The target is an ester cyclase from Rhodobacterales.

Target sequence: MTNSELLQNFIQAVWINGDLGAVDQLFAPDAGADGLLPDMTLTPEDFKTMVMALLNLVQEPEISLVKMLEDEDWVAMMMRVRAQSQIGPDQISATGQIMARFKDGKIVEVYNHFDFLGLFQQLGLIPHEAVTLCLSGEPLG

Starting nanobody, numbered sequentially along its chain: DVQLQASGGGSVQAGGSLRLSCVASQNNIEDYLFGWYRQVPGSQRERVALIYETNAAYAGSVEGRFTISRDNAKNSIYLQMNNLKPEDSAVYYCRARGKGQYWGQGTQVTVSS

A model of the two together, with the target as the first chain:
């Protein structure tokens, strides 16, 4: 199984199927997830906690692959997530990127860039005008 | 292959309490993500609560009133429902997600005004 296939299967298992045990199977010892919280590397346990919190905010998530690139030990994946809001009637659409380095079929480091701002705006948790206000130099509340 | 048995439903006055139980009748499923869901006829199932290991999350409509917990030694998960409201009336289902996905049969909760 290629590193790209391992990453795709992991994303399906965890985010679509809710199989949080897959985190422990794919992450190498001492591996962590970067880019999900500012200036933090999440342990596998903290990552599973964050996954559960996000799965509680949406229903029926679907992930479509925009692009997958592989270079030696690295896999880069760009994806679009669609889901139903758990806290309102709206559909959610957001994009995300993952860069993961593999060794011996395990993730040894991973970097995430997911559109949490867009997600939380669509969920009604952040004002829709937040980015526009920040671009004009005005603080949010 | 995991069979889930939900129980503990019933009728209660508004402001009352009920405790739902869900027992896995086979296999130790410690790594499963458990949830309670509810459904009113004609609507889709709504996720009420999730638990993985010791971490729990709740729908906003029940936060502060409902508590999900698990007892791995008994292969069971629970939903403690306090300060019940008529809008909590539904059929409640437990669900296990992991290497497989399984649903329990429903248990009816009815809250009268």

Nothing here is measured in a lab: every structure and every outcome is a computed prediction.

Is Y52I, in the binder's CDR2, harmful or helpful?

Prediction: Very harmful, apparently. In the starting design, our running best for now, Y52 rests against the target's L20 and K48. With isoleucine, the binder cannot be placed with confidence. A short, branched side chain probably cannot cover the surface that the flat ring does.

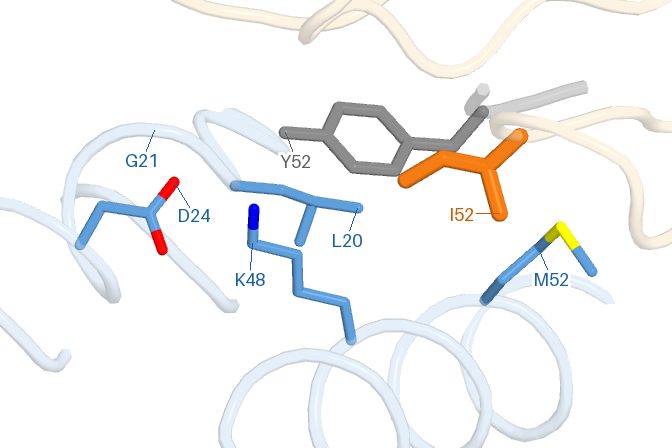
Y52I near the target's L20, G21, D24, K48 and M52, with the old side chain gray, the new one orange and target residues blue. Only one of the repeated predictions is pictured each time, with dashes for its possible hydrogen bonds; the text follows the consensus of the predictions, so the two can differ.

With G98S in CDR3, does the binder become less sticky toward the target?

Prediction: Yes, less sticky. G98 only grazes the target's D19, and the serine mutant has no dependable docking position. So faint a contact explains little, but glycine can adopt backbone angles that other residues resist, and the loop may need them.

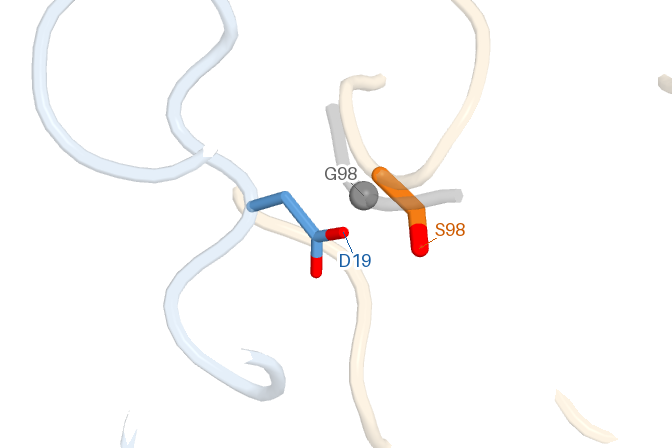
G98S beside the target's D19.

Can you tell me whether L50Q, in CDR2, improves or worsens binding?

Prediction: It worsens it. L50 lies against the target's N56, and with glutamine the arrangement of the complex becomes uncertain. Although an amide could in principle hydrogen-bond to asparagine, this spot seems to prefer a nonpolar surface.

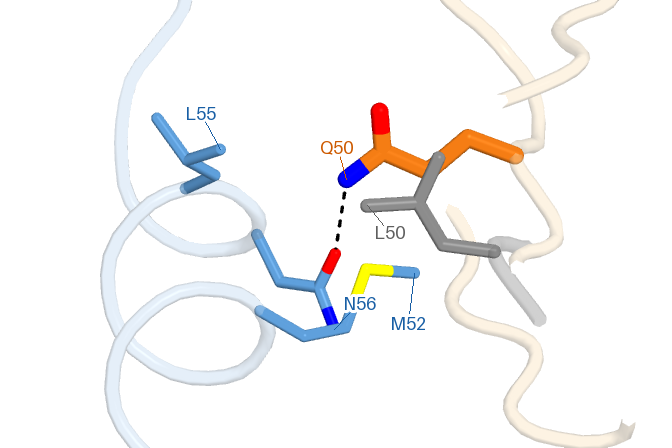
L50Q with the target's M52, L55 and N56.

Would I51W, also in CDR2, leave the binder binding any differently from the running best?

Prediction: Yes, far more weakly. I51 hardly reaches the target's M52, and the tryptophan mutant finds no convincing fit. That marginal contact does not account for the loss. Perhaps the bulky ring disturbs the nanobody's own packing beneath the loop.

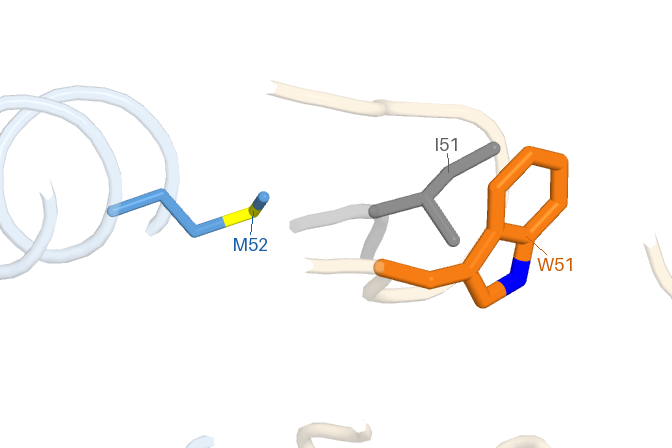
I51W near the target's M52.

Is Y52M harmful or helpful?

Prediction: Harmful, apparently, though less so than isoleucine. The tyrosine's packing against the target's L20 and K48 gives way to an uncertain complex. Methionine is long and flexible, so it may replace some of that surface, but it offers neither a rigid ring nor a hydroxyl.

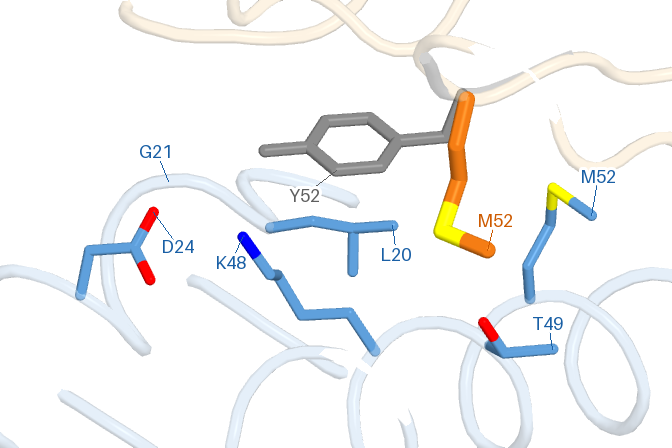
Y52M laid onto the earlier design's pose, with the target's L20, G21, D24, K48, T49 and M52.

With E53R in CDR2, does the binder lose any of its grip?

Prediction: No, it holds about equally well. E53 forms a salt bridge with the target's K48 but sits near the negative E45. Arginine reverses this, bridging to the target's D24 and E45 while facing the positive K48. On this mixed patch, either charge meets both attraction and repulsion, which may explain the tie. E53 stays.

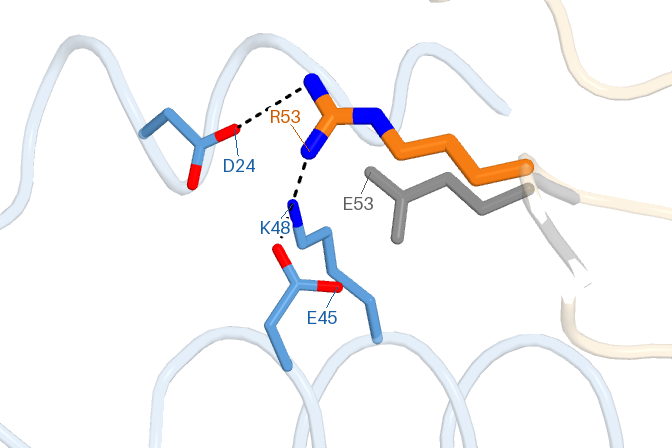
E53R among the target's D24, E45 and K48.

Does G98K improve or worsen binding?

Prediction: It worsens it. The glycine just brushes the target's D19, and a lysine might seem a natural partner for that acid, yet no trustworthy complex emerges. Since both a small and a long side chain lose here, the loop plausibly depends on glycine itself.

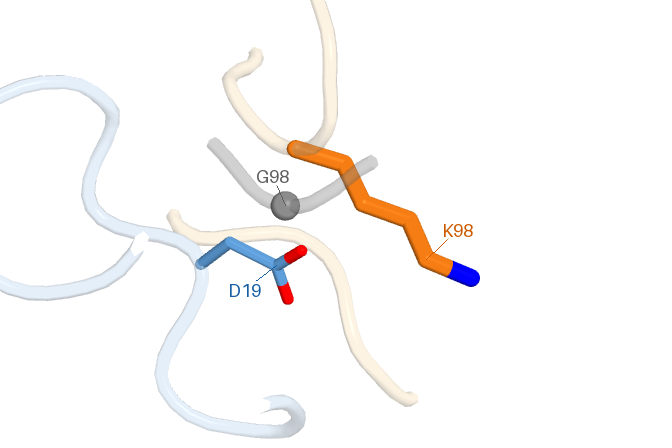
G98K beside the target's D19.

Would L33M, in CDR1, make the binder hold on any differently?

Prediction: Yes, much more weakly. L33 nestles against the target's G18 and M52, whereas the methionine mutant has no reliable placement. Both residues are hydrophobic, so leucine's compact, branched shape seems to matter too.

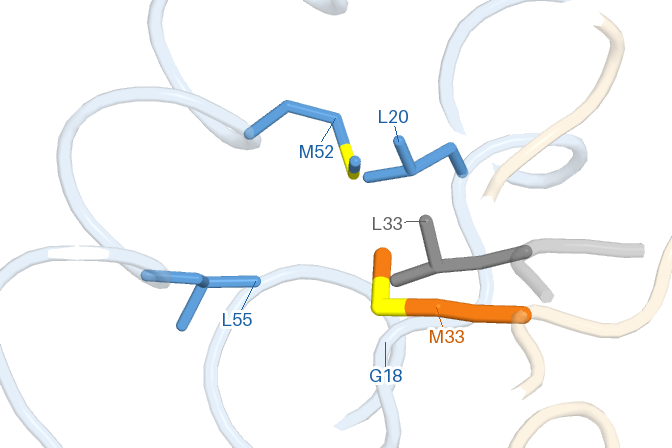
L33M with the target's G18, L20, M52 and L55.

Is A57M, in CDR2, harmful or helpful?

Prediction: Helpful, apparently. Alanine touches only the target's N56, while methionine stretches along the helix to M52 and A53 as well. The extra nonpolar contact likely outweighs a new drawback, the approach of the binder's D31 to the target's similarly charged D19. This mutant becomes the running best.

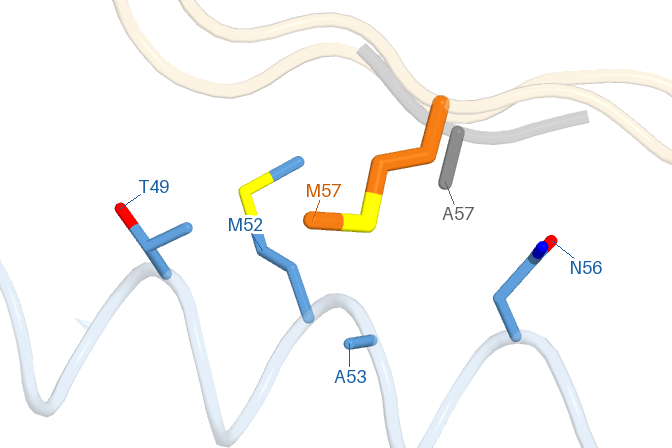
A57M with the target's T49, M52, A53 and N56.

With D31Y in CDR1, does the binder become less sticky?

Prediction: Yes, far less sticky. The mutation removes the like-charge pairing with the target's D19, but the tyrosine finds no lasting contact. Elsewhere, the binder's R47 gains a hydrogen bond to the backbone of the target's N56, while the binder's Y52 loses touch with the target's K48. These shifts hint at a changed seating, without clearly explaining so large a drop.

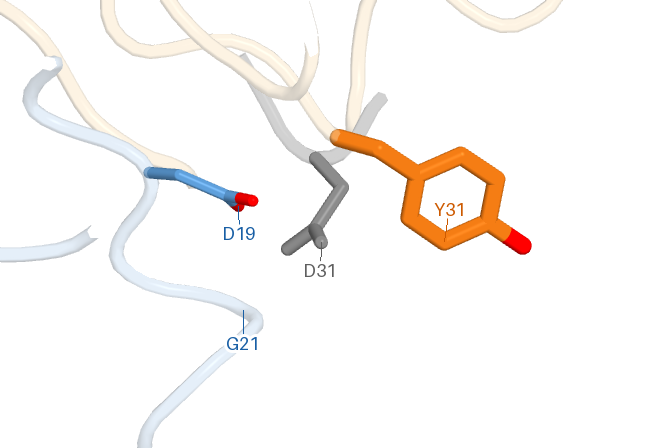
D31Y near the target's D19 and G21.

Can you tell me whether Y52W improves or worsens binding?

Prediction: It worsens it greatly. In the running best, Y52 contacts the target's L20, K48 and M52 and hydrogen-bonds to the backbone of G21. Tryptophan leaves the docking unresolved. Taken with isoleucine and methionine, this suggests that tyrosine's particular size and shape, and possibly its hydroxyl, suit the site.

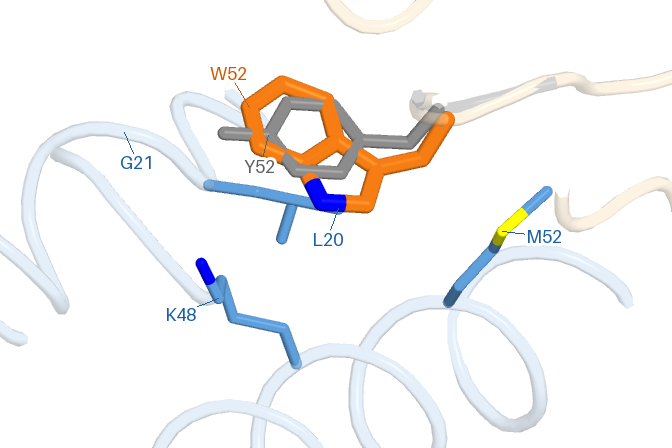
Y52W with the target's L20, G21, K48 and M52.

Would L50F leave the binder binding any differently from the running best?

Prediction: Yes, more strongly. Leucine meets only the target's N56, but phenylalanine also covers M52 and L55, and the binder's L33 now reaches the target's L20. A broader nonpolar face appears to suit this helix, consistent with the loss from polar glutamine. L50F joins A57M in the running best.

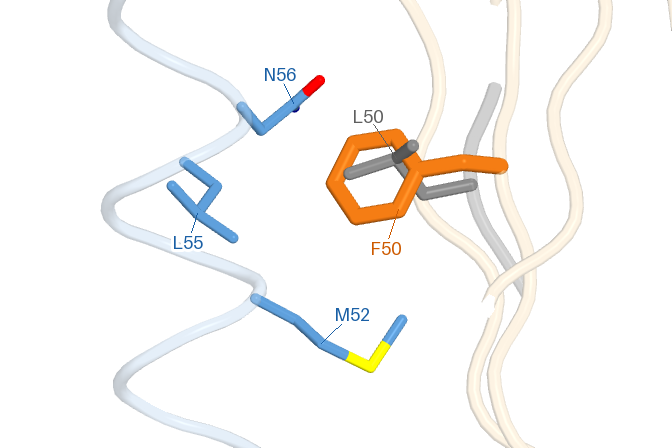
L50F against the target's M52, L55 and N56.

Is A56L, in CDR2, harmful or helpful?

Prediction: Harmful, apparently. Alanine and leucine alike only skim the target's M52, so the added bulk earns no real contact. Meanwhile the binder's L33 loses its hold on the target's L20, which may reflect a small shift in how the loops sit.

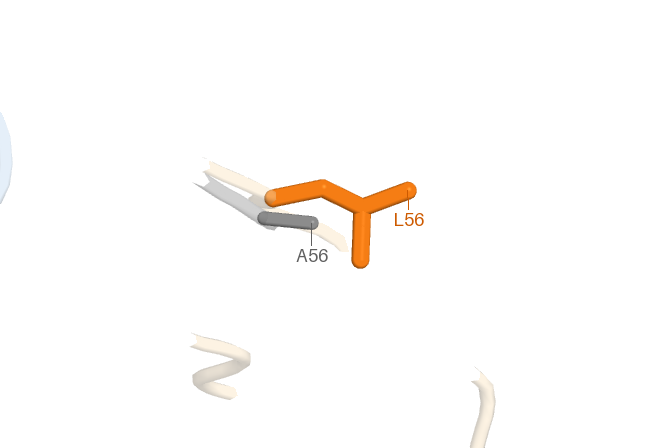
A56L, with no target residue close enough to be drawn.

With R97Q in CDR3, does the binder become less sticky?

Prediction: No, it becomes stickier. Arginine hydrogen-bonds to the backbone of the target's I16 and leans on N17 and G18. Glutamine keeps that packing and bonds to the backbone of N17 instead. A shorter, neutral side chain may fit better where arginine had no salt bridge to repay its charge. R97Q is carried into the running best.

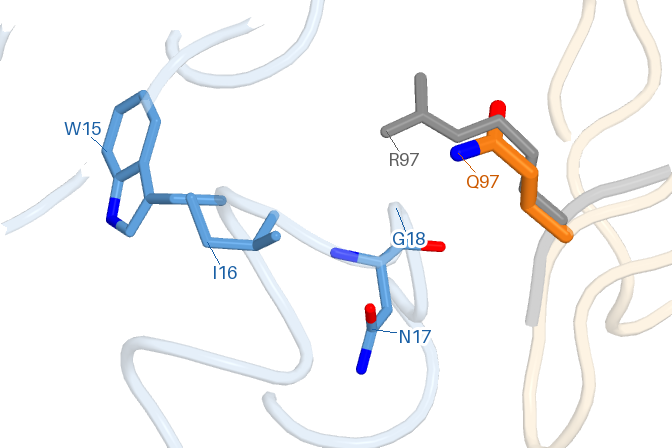
R97Q with the target's W15, I16, N17 and G18.

Does M57T improve or worsen binding?

Prediction: It worsens it sharply. M57 spans the target's M52, A53 and N56, and with threonine the binder has no well-defined position. Lost reach is probably only part of the reason, since the smaller alanine gives a defined complex in the starting design. Threonine's branching or hydroxyl may also be unwelcome.

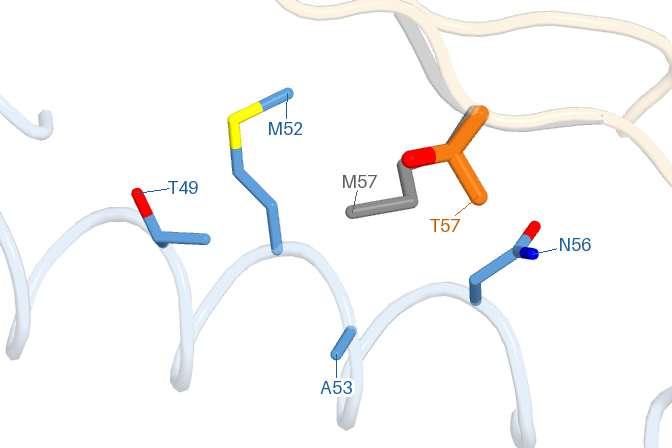
M57T laid onto the earlier design's pose, with the target's T49, M52, A53 and N56.

Would L33D change how the binder holds the target?

Prediction: Yes, it holds far more weakly. L33 now sits against the target's L20, and the aspartate mutant yields no credible docking. Burying a charge beside leucine is likely costly, and with methionine also losing, the site seems selective for both shape and nonpolar character.

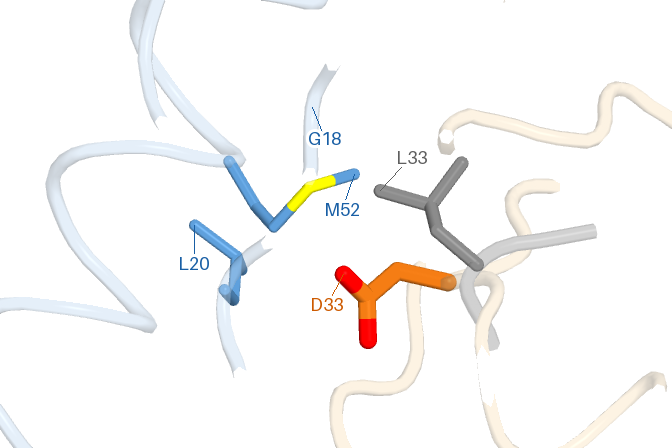
L33D with the target's G18, L20 and M52.

Is Y58F, in CDR2, harmful or helpful?

Prediction: Neither, apparently. Both residues hydrogen-bond to the target's N56 through their own backbone, so removing the hydroxyl leaves that bond intact. Y58 stays.

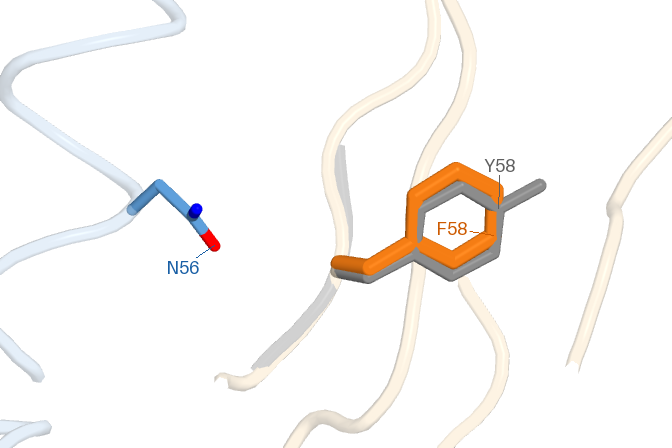
Y58F beside the target's N56.

The overall best design carries A57M, L50F and R97Q. Its interface is modelled with confidence, and it is predicted to bind far better than the starting nanobody.

Final sequence: DVQLQASGGGSVQAGGSLRLSCVASQNNIEDYLFGWYRQVPGSQRERVAFIYETNAMYAGSVEGRFTISRDNAKNSIYLQMNNLKPEDSAVYYCRAQGKGQYWGQGTQVTVSS

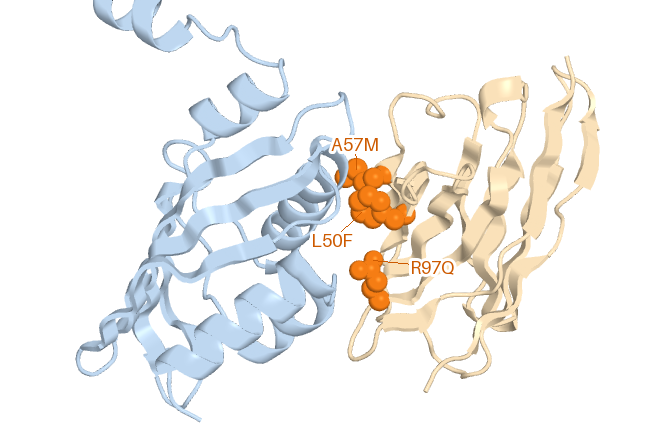
The final complex, with the target pale blue, the binder pale orange and the side chains that differ from the start as orange spheres.

So what does this target want from a binder? The predictions favor broad nonpolar cover of its helix from M52 to N56, supplied by an aromatic F50 and a long M57. Around the target's L20, they favor leucine at binder position 33 and tyrosine at 52, where every replacement tried loses. At the target's N17 and G18, they favor neutral glutamine over arginine at binder position 97, with the binder's Q101 also bonding to the backbone of N17.

Backbone hydrogen bonds complete the modelled interface. The binder's framework residue R47, never mutated here, bonds to the backbone of the target's L55 and V58 and, through its own backbone, to Q86. Binder position 58 bonds to the target's N56 as either tyrosine or phenylalanine, and position 53 accepts either glutamate or arginine.

The predictions argue against the polar replacements tried at binder positions 33, 50 and 57, against giving up G98, and against added bulk at 31, 51 and 56. Larger side chains are favored where they reach more of the target's helix, while even a hydrophobic swap can be costly where the existing shape already fits.